Interviewer: The target is a bacterial short subunit dehydrogenase, possibly just one domain of it, and the binder is an antibody Fv.

Target sequence: MPTIAIVGAGPRLGLSIAKVFGRNGFSVALVARTQDKLDRLAVELGESGIDAAGFAADIMDRPPLIAAFTGIKERFGTIDVLEFSPAPHNPVPGITMTGPPPPPPSAPGC

Starting design: VH: QVQLVQSGAEVKKPGASVKVSCKASGYGVERLSIHWVRQAPGQGLEWMGRISLGDGETKYAPRLQDRVTMTRDTSTSTVYMELSSLRSEDTAVYYCASEMTIGYYWGQGTTVTVSS VL: DVVMTQSPLSLPVTLGQPASISCKSSQSLSKYLAKLLLNWFQQRPGQSPRRLIYQASYRTPGVPDRFSGSGSGTDFTLKISRVEAEDVGVYYCLQLVNGLRLFGQGTRLEIK

In silico complex, binder last:
Amino acid sequence: MPTIAIVGAGPRLGLSIAKVFGRNGFSVALVARTQDKLDRLAVELGESGIDAAGFAADIMDRPPLIAAFTGIKERFGTIDVLEFSPAPHNPVPGITMTGPPPPPPSAPGC
Amino acid sequence: QVQLVQSGAEVKKPGASVKVSCKASGYGVERLSIHWVRQAPGQGLEWMGRISLGDGETKYAPRLQDRVTMTRDTSTSTVYMELSSLRSEDTAVYYCASEMTIGYYWGQGTTVTVSS
Amino acid sequence: DVVMTQSPLSLPVTLGQPASISCKSSQSLSKYLAKLLLNWFQQRPGQSPRRLIYQASYRTPGVPDRFSGSGSGTDFTLKISRVEAEDVGVYYCLQLVNGLRLFGQGTRLEIK
């Protein structure tokens, strides 16, 4: 199963990206500062049949952020797509591909 | 929302094999990773391995890797755990489970008894 | 081989009193990674297990707040602030390590 990690995940753009990838067969890892908020997003994604989990880390604090990526790999096996979602005050959306060949965004059953 | 339903109890002789099924139902189950966990009478939980319903990829506990095989049937969203060369210490309740961030979905358990 | 070791293995507790269960990993992970991958399960008599705590300290929805988890690195603790009759059962820690899921031996909690 391909996995997307969304760094800076929020209830608007981050959740929308998560839904698009999740409907196309990706597992979804959410990274942001507040675990409770990530869990609410993961529950909403799970209600849509998407395997999702939150990994709290501050993107400005490198050791916890590195641990979050390793934890994502232990939970889901891989990180195939990395999305950097914008910060609340001055968001600049971006997508970064990680690992070898990016899987297609379509679900395995498409 | 997800439900896991397992096959019925089994009685086997030493040296035989057993194959336990776990059928997943509900929304989005075709992508689940299904874990197998067993519990011998009066003993603790032992993780046996996992299989992905999505791509069939497996990971087995090193202690069991030479005797356990997990397979899937995507058309029925069913996984199978087969344990070979059975011994009396393999007598246990066998659970399937699906890992989620907020919780686990667990099957009802399948009792396997190995006796001469 | 990585081993998760629980203590005590048997825990008789007076109703209404606190309980504490320890889980120690034989593998040293970074304090951040170990917390992300540590879970606690409860198995009531005759039931399938259920997860109480994930990422060392977060309660699964519906778990009473008398349950709390703490720890980092190799040492983790599950606490019950006031034991109730419904808390009887066996408690397991679980750590994800190198693609494996490793249970502790379990701690049997009983009302004395």
């Amino acid at each position: 199963m391909p996995t997307i990690a969304i760094v800076g995940a929020g209830p608007r753009l981050g959740l929308s990206i998560a839904k698009v990838f999740g409907r196309n067969g990706f597992s979804v890892a959410l990274v942001a500062r507040t675990q409770d908020k990530l869990d609410r997003l993961a529950v909403e994604l799970g209600e849509s049949g998407i395997d999702a989990a939150g990994f709290a880390a501050d993107i400005m604090d490198r050791p916890p952020l590195i641990a979050a990526f390793t934890g994502i790999k232990e939970r889901f096996g891989t990180i195939d797509v990395l999305e950097f979602s914008p910060a609340p005050h001055n968001p600049v959306p971006g997508i970064t591909m990680t690992g070898p060949p990016p899987p297609p965004p379509s679900a395995p059953g498409c | 929302q997800v439900q896991l339903v397992q096959s019925g109890a089994e009685v086997k002789k030493p040296g035989a094999s057993v194959k336990v099924s776990c059928k997943a139902s509900g929304y989005g189950v075709e992508r689940l990773s299904i874990h197998w966990v067993r519990q011998a009478p009066g003993q603790g939980l032992e993780w046996m391995g996992r299989i992905s319903l999505g791509d069939g990829e497996t990971k087995y506990a090193p202690r069991l890797q030479d005797r356990v095989t997990m397979t899937r049937d995507t058309s029925t969203s069913t996984v199978y755990m087969e344990l070979s060369s059975l011994r009396s210490e393999d007598t246990a309740v066998y659970y399937c489970a699906s890992e989620m961030t907020i919780g686990y979905y667990w099957g009802q358990g399948t009792t396997v008894t190995v006796s001469s | 081989d990585v081993v998760m070791t629980q203590s005590p293995l048997s825990l008789p507790v007076t109703l209404g009193q606190p309980a504490s269960i320890s889980c120690k990993s034989s593998q040293s992970l970074s304090k951040y990674l170990a917390k992300l991958l540590l879970n606690w399960f409860q198995q009531r008599p005759g039931q399938s297990p259920r997860r109480l705590i994930y990422q060392a300290s977060y309660r699964t929805p519906g778990v009473p707040d008398r349950f709390s988890g703490s720890g980092s690195g190799t040492d983790f603790t599950l606490k019950i602030s006031r034991v109730e009759a419904e808390d009887v059962g066996v408690y397991y820690c679980l750590q994800l390590v190198n693609g494996l899921r490793l249970f502790g031996q379990g701690t049997r909690l009983e009302i004395k």

Where is the site?

Designer: It spans target helices around Asp39 and Glu74, a strand around Gly54, and nearby loops. Numbering is sequential along each chain, rather than following an antibody scheme. All structures and binding changes here are computed, not measured in the lab.

Interviewer: Does heavy-chain G28N leave predicted binding unchanged?

Designer: Yes, essentially. In CDR-H1, Gly28 only grazes target Gly49, while asparagine rests against Ser48 and Gly49 and hydrogen-bonds to the Ser48 backbone. Light-chain contacts with target Arg75 also appear. None of this brings a clear gain, so the starting design remains the running best.

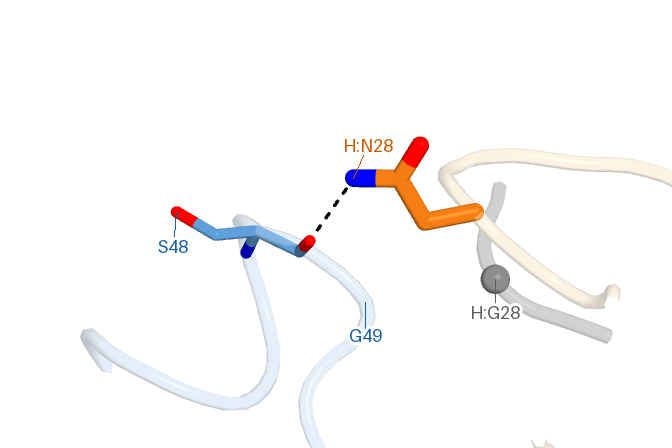
Heavy-chain G28N beside target Ser48 and Gly49, with the old side chain gray, the new one orange and target residues blue. Dashes in these pictures mark polar contacts in a single prediction; the text counts only contacts that most of the models share.

Interviewer: How does heavy-chain E99L alter the modelled interaction?

Designer: It is greatly diminished. In CDR-H3, Glu99 lies against target Arg75, forming a salt bridge and a backbone hydrogen bond. The leucine candidate has no reliable pose and is dropped. Losing the charge pairing is the likely cause.

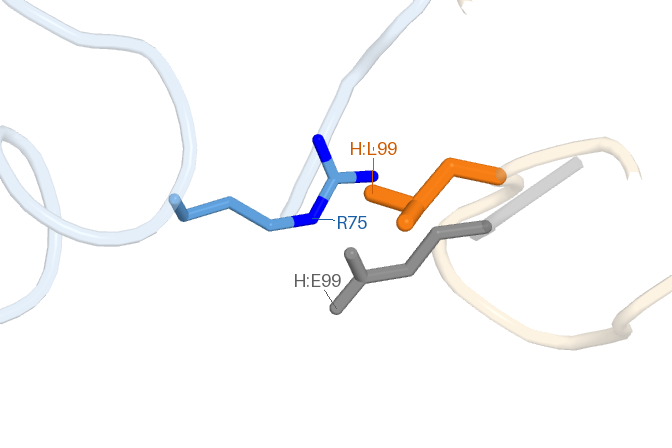
Heavy-chain E99L with target Arg75.

Interviewer: What is the predicted effect of heavy-chain I102Q?

Designer: Neutral. Ile102, also in CDR-H3, sits against target Asp39 and Val43, whereas glutamine only brushes Val43. That packing seems dispensable, but with no gain, isoleucine stays.

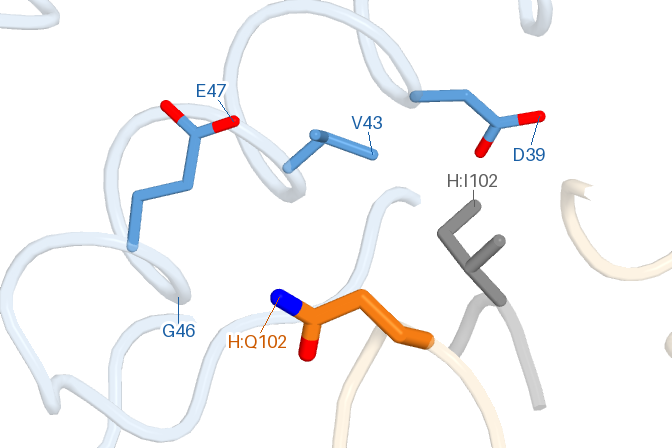
Heavy-chain I102Q near target Asp39 and Val43.

Interviewer: Is the light-chain Y32R candidate predicted to be the better binder?

Designer: No, predicted worse, and it is set aside. Tyr32 in CDR-L1 lies against target Pro63 and Pro64; with arginine, the pose is uncertain. Aromatic rings stack well on prolines, which a flexible, charged side chain may struggle to match.

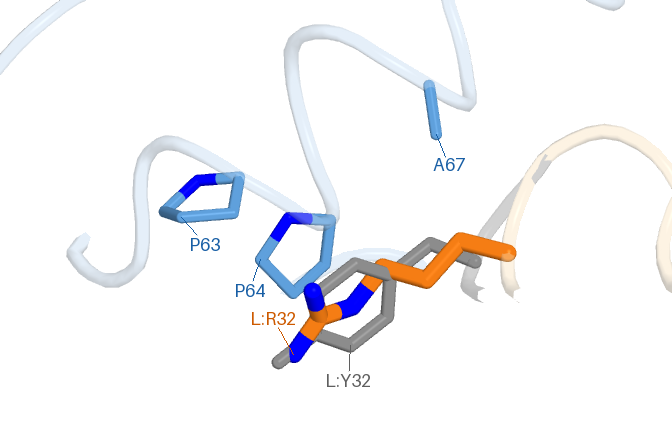
Light-chain Y32R near target Pro63 and Pro64.

Interviewer: Is binding expected to stay the same with light-chain V97L?

Designer: Yes, about the same. Either residue at this CDR-L3 position scarcely reaches target Glu74, and heavy-chain Ile102 loses its contact with target Asp39 at no evident cost. Valine stays.

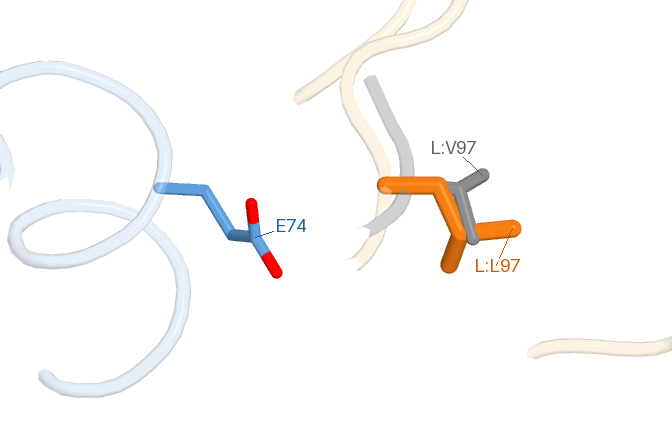
Light-chain V97L beside target Glu74.

Interviewer: What does heavy-chain G28S do to the predicted interaction?

Designer: It leaves it much as it is. Serine settles against target Gly49, which glycine only skims. Like asparagine, it adds contact without benefit, suggesting a tolerant position. The running best is still the starting design.

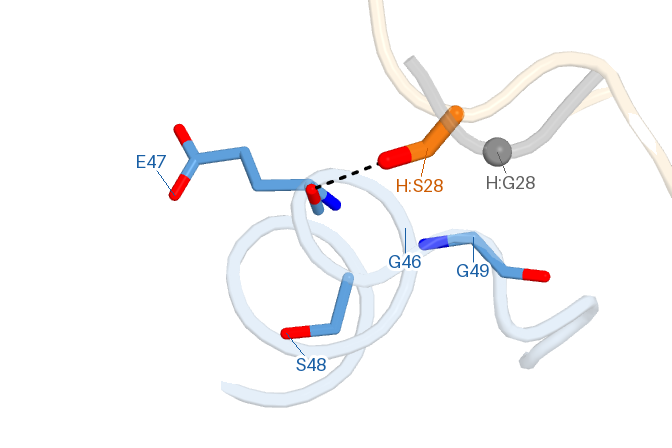
Heavy-chain G28S near target Ser48 and Gly49, with the old binder laid onto the new pose.

Interviewer: What is the computed effect of light-chain L36Y?

Designer: Positive. Leu36 in CDR-L1 contacts only target Ala67. Tyrosine reaches Phe55, Ala67, Ala68 and Gly71, and hydrogen-bonds to the Ala56 backbone, as light-chain Lys35 now does too. The ring probably fills space left by the small helix residues, while its hydroxyl suits the exposed backbone. This becomes the running best.

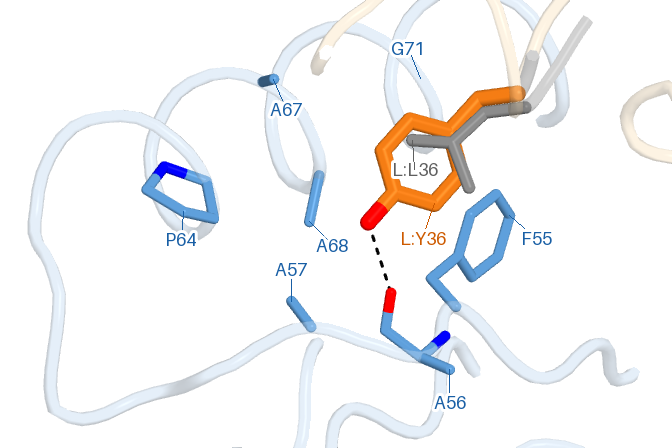
Light-chain L36Y among target Phe55, Ala56, Ala67, Ala68 and Gly71.

Interviewer: Is the light-chain L96P candidate predicted to bind better than that?

Designer: Yes, predicted better, and the edit joins L36Y in the running best. Both leucine and proline at this CDR-L3 position touch target Glu74. On the heavy chain, Thr101 gains a backbone hydrogen bond to target Arg75, Glu99 loses one, and Asp55 stops packing against target Met1. These shifts don't readily explain the gain; proline may stiffen the loop in a useful shape.

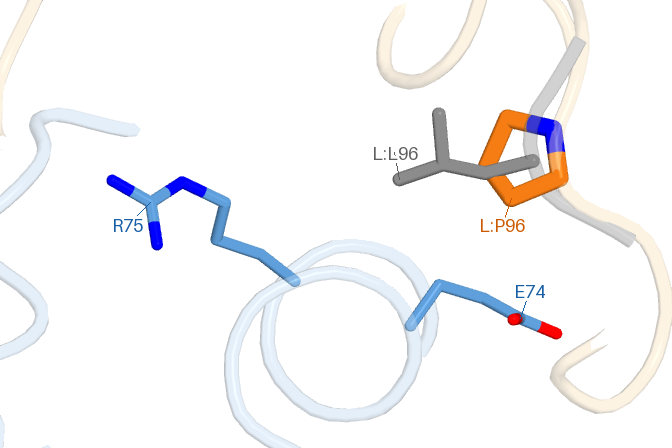
Light-chain L96P near target Glu74 and Arg75.

Interviewer: Does heavy-chain T101S leave modelled binding unchanged?

Designer: Yes, roughly. Both residues make backbone hydrogen bonds from CDR-H3 to target Asp51 and Arg75. Threonine packs against Ala42, while serine hydrogen-bonds to its backbone, apparently an even trade. Threonine is retained.

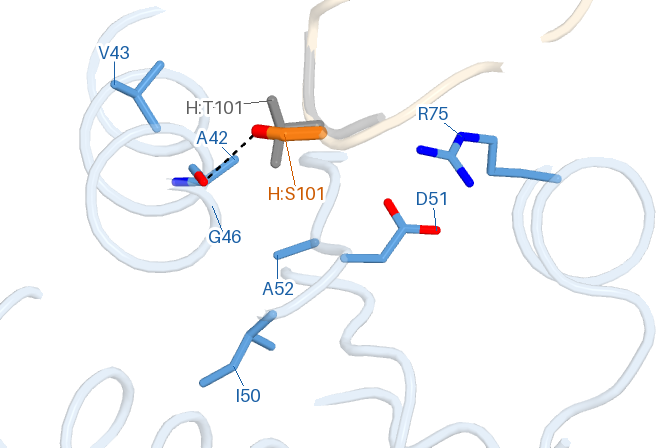
Heavy-chain T101S with target Ala42, Asp51 and Arg75.

Interviewer: How does light-chain Y58R alter the predicted interaction?

Designer: It is sharply diminished, so tyrosine stays. Tyr58 in CDR-L2 rests on target Gln35. Arginine keeps that contact and adds salt bridges to Asp36 and Asp39. Elsewhere, heavy-chain Tyr27 and Thr101 gain contacts, but heavy-chain Met100 loses target Gly49, Thr101 its bond to Arg75, and Ile102 its contact with Asp39. The new charge pairs may come at the price of unseating CDR-H3.

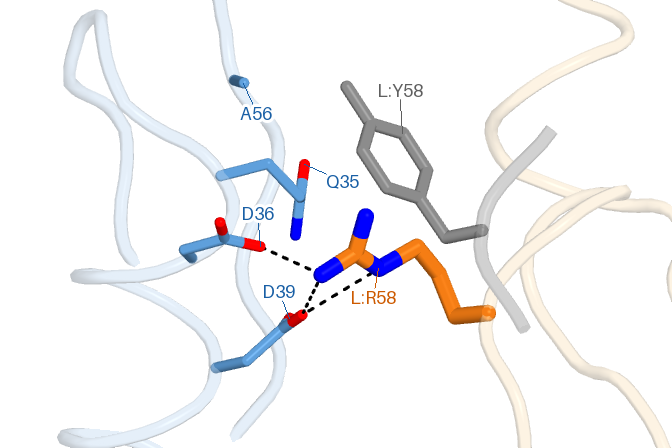
Light-chain Y58R with target Gln35, Asp36 and Asp39.

Interviewer: In brief, what is the expected effect of heavy-chain R31Q on binding?

Designer: Strongly negative, and it is not kept. Arg31 in CDR-H1 lies against target Met1 and Gly25, while the glutamine candidate cannot be placed with confidence. Arginine's reach or charge may be needed here.

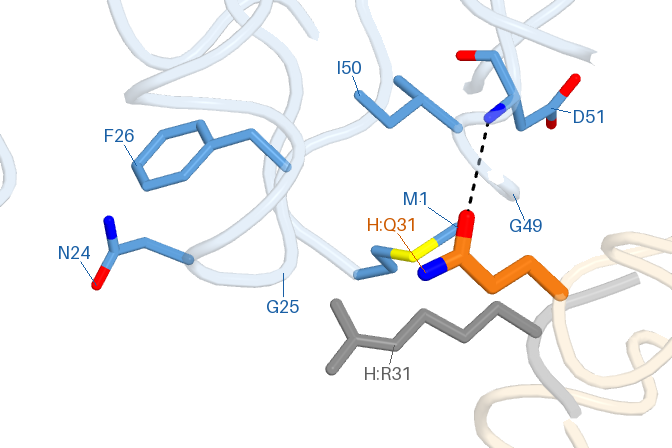
Heavy-chain R31Q near target Met1 and Gly25.

Interviewer: Is heavy-chain R31I predicted to give the better binder?

Designer: No, predicted far worse, again without a trustworthy pose. Neither a polar nor a hydrophobic substitute replaces arginine against target Met1 and Gly25, so it stays. Both are shorter and uncharged, leaving open which property matters.

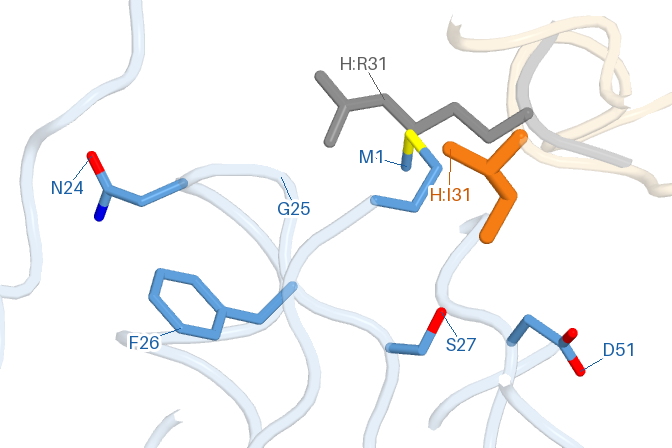
Heavy-chain R31I near target Met1 and Gly25, with the variant laid onto the earlier design's pose.

Interviewer: Does heavy-chain M100F leave predicted binding unchanged?

Designer: No, it goes up. Met100 in CDR-H3 touches target Gly49 and Asp51, and phenylalanine extends that to Gly46 and Ile50. Glycines leave the backbone exposed, which plausibly suits a broad, flat ring. The edit enters the running best.

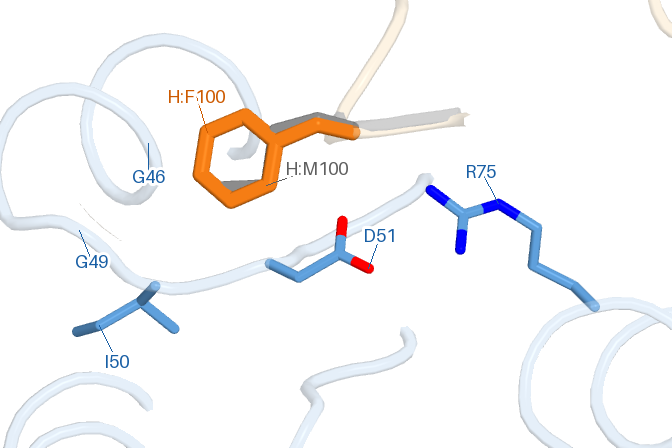
Heavy-chain M100F with target Gly46, Gly49, Ile50 and Asp51.

Interviewer: How does heavy-chain F100I change the computed interaction?

Designer: It is much diminished. Isoleucine gives up the ring's coverage of target Gly46, Gly49 and Ile50, and only grazes Asp51 and Arg75. Heavy-chain Thr101 also loses its backbone bond to Arg75. This short, branched side chain apparently cannot span the patch, so phenylalanine stays.

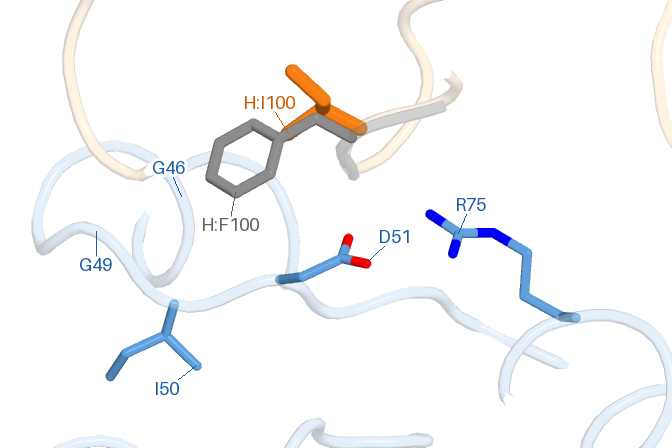
Heavy-chain F100I near target Gly46, Gly49, Ile50, Asp51 and Arg75.

Interviewer: And the predicted effect of heavy-chain F100L or two?

Designer: Very negative, so it too is dropped. Of the ring's partners, leucine keeps only target Asp51, and a new hydrogen bond from heavy-chain Arg31 to the target's Gly22 backbone doesn't compensate. Taken with methionine and isoleucine, this suggests that reach and flatness matter more than hydrophobicity alone.

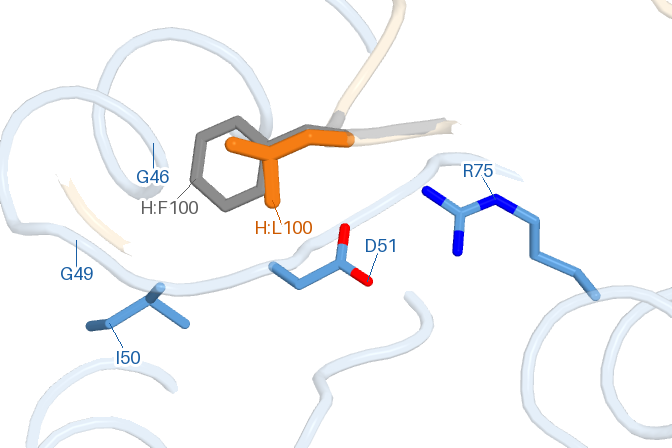
Heavy-chain F100L near target Gly46, Gly49, Ile50 and Asp51.

Interviewer: Which design is best overall?

Designer: The one carrying light-chain L36Y and L96P with heavy-chain M100F. Its modelled interface is confident, and it is predicted to bind far better than the starting design.

Final design: VH: QVQLVQSGAEVKKPGASVKVSCKASGYGVERLSIHWVRQAPGQGLEWMGRISLGDGETKYAPRLQDRVTMTRDTSTSTVYMELSSLRSEDTAVYYCASEFTIGYYWGQGTTVTVSS VL: DVVMTQSPLSLPVTLGQPASISCKSSQSLSKYLAKYLLNWFQQRPGQSPRRLIYQASYRTPGVPDRFSGSGSGTDFTLKISRVEAEDVGVYYCLQPVNGLRLFGQGTRLEIK

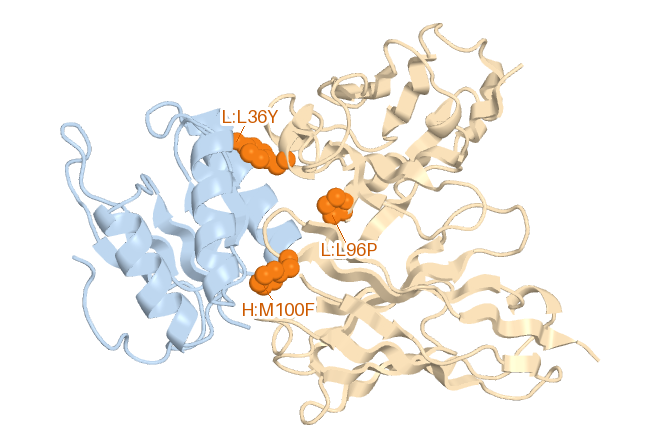
The whole final complex, with the target pale blue, the binder pale orange and the side chains that differ from the start as orange spheres.

Interviewer: What does this target want from a binder?

Designer: The predictions favor aromatic rings on its small-residue and proline surfaces: heavy-chain Phe100 over target Gly46 and Gly49, light-chain Tyr36 between Phe55 and the Ala67 helix, and light-chain Tyr32 on Pro63 and Pro64. They also favor heavy-chain Glu99 paired with target Arg75, heavy-chain Arg31 against Met1 and Gly25, light-chain Tyr58 on Gln35, and light-chain Pro96 beside Glu74.

Heavy-chain positions 28, 101 and 102 and light-chain 97 tolerate the substitutions tried. The predictions argue against removing the charged side chains at heavy-chain 31 or 99, putting branched aliphatic residues at heavy-chain 100, or swapping light-chain Tyr32 or Tyr58 for arginine, even where that adds salt bridges.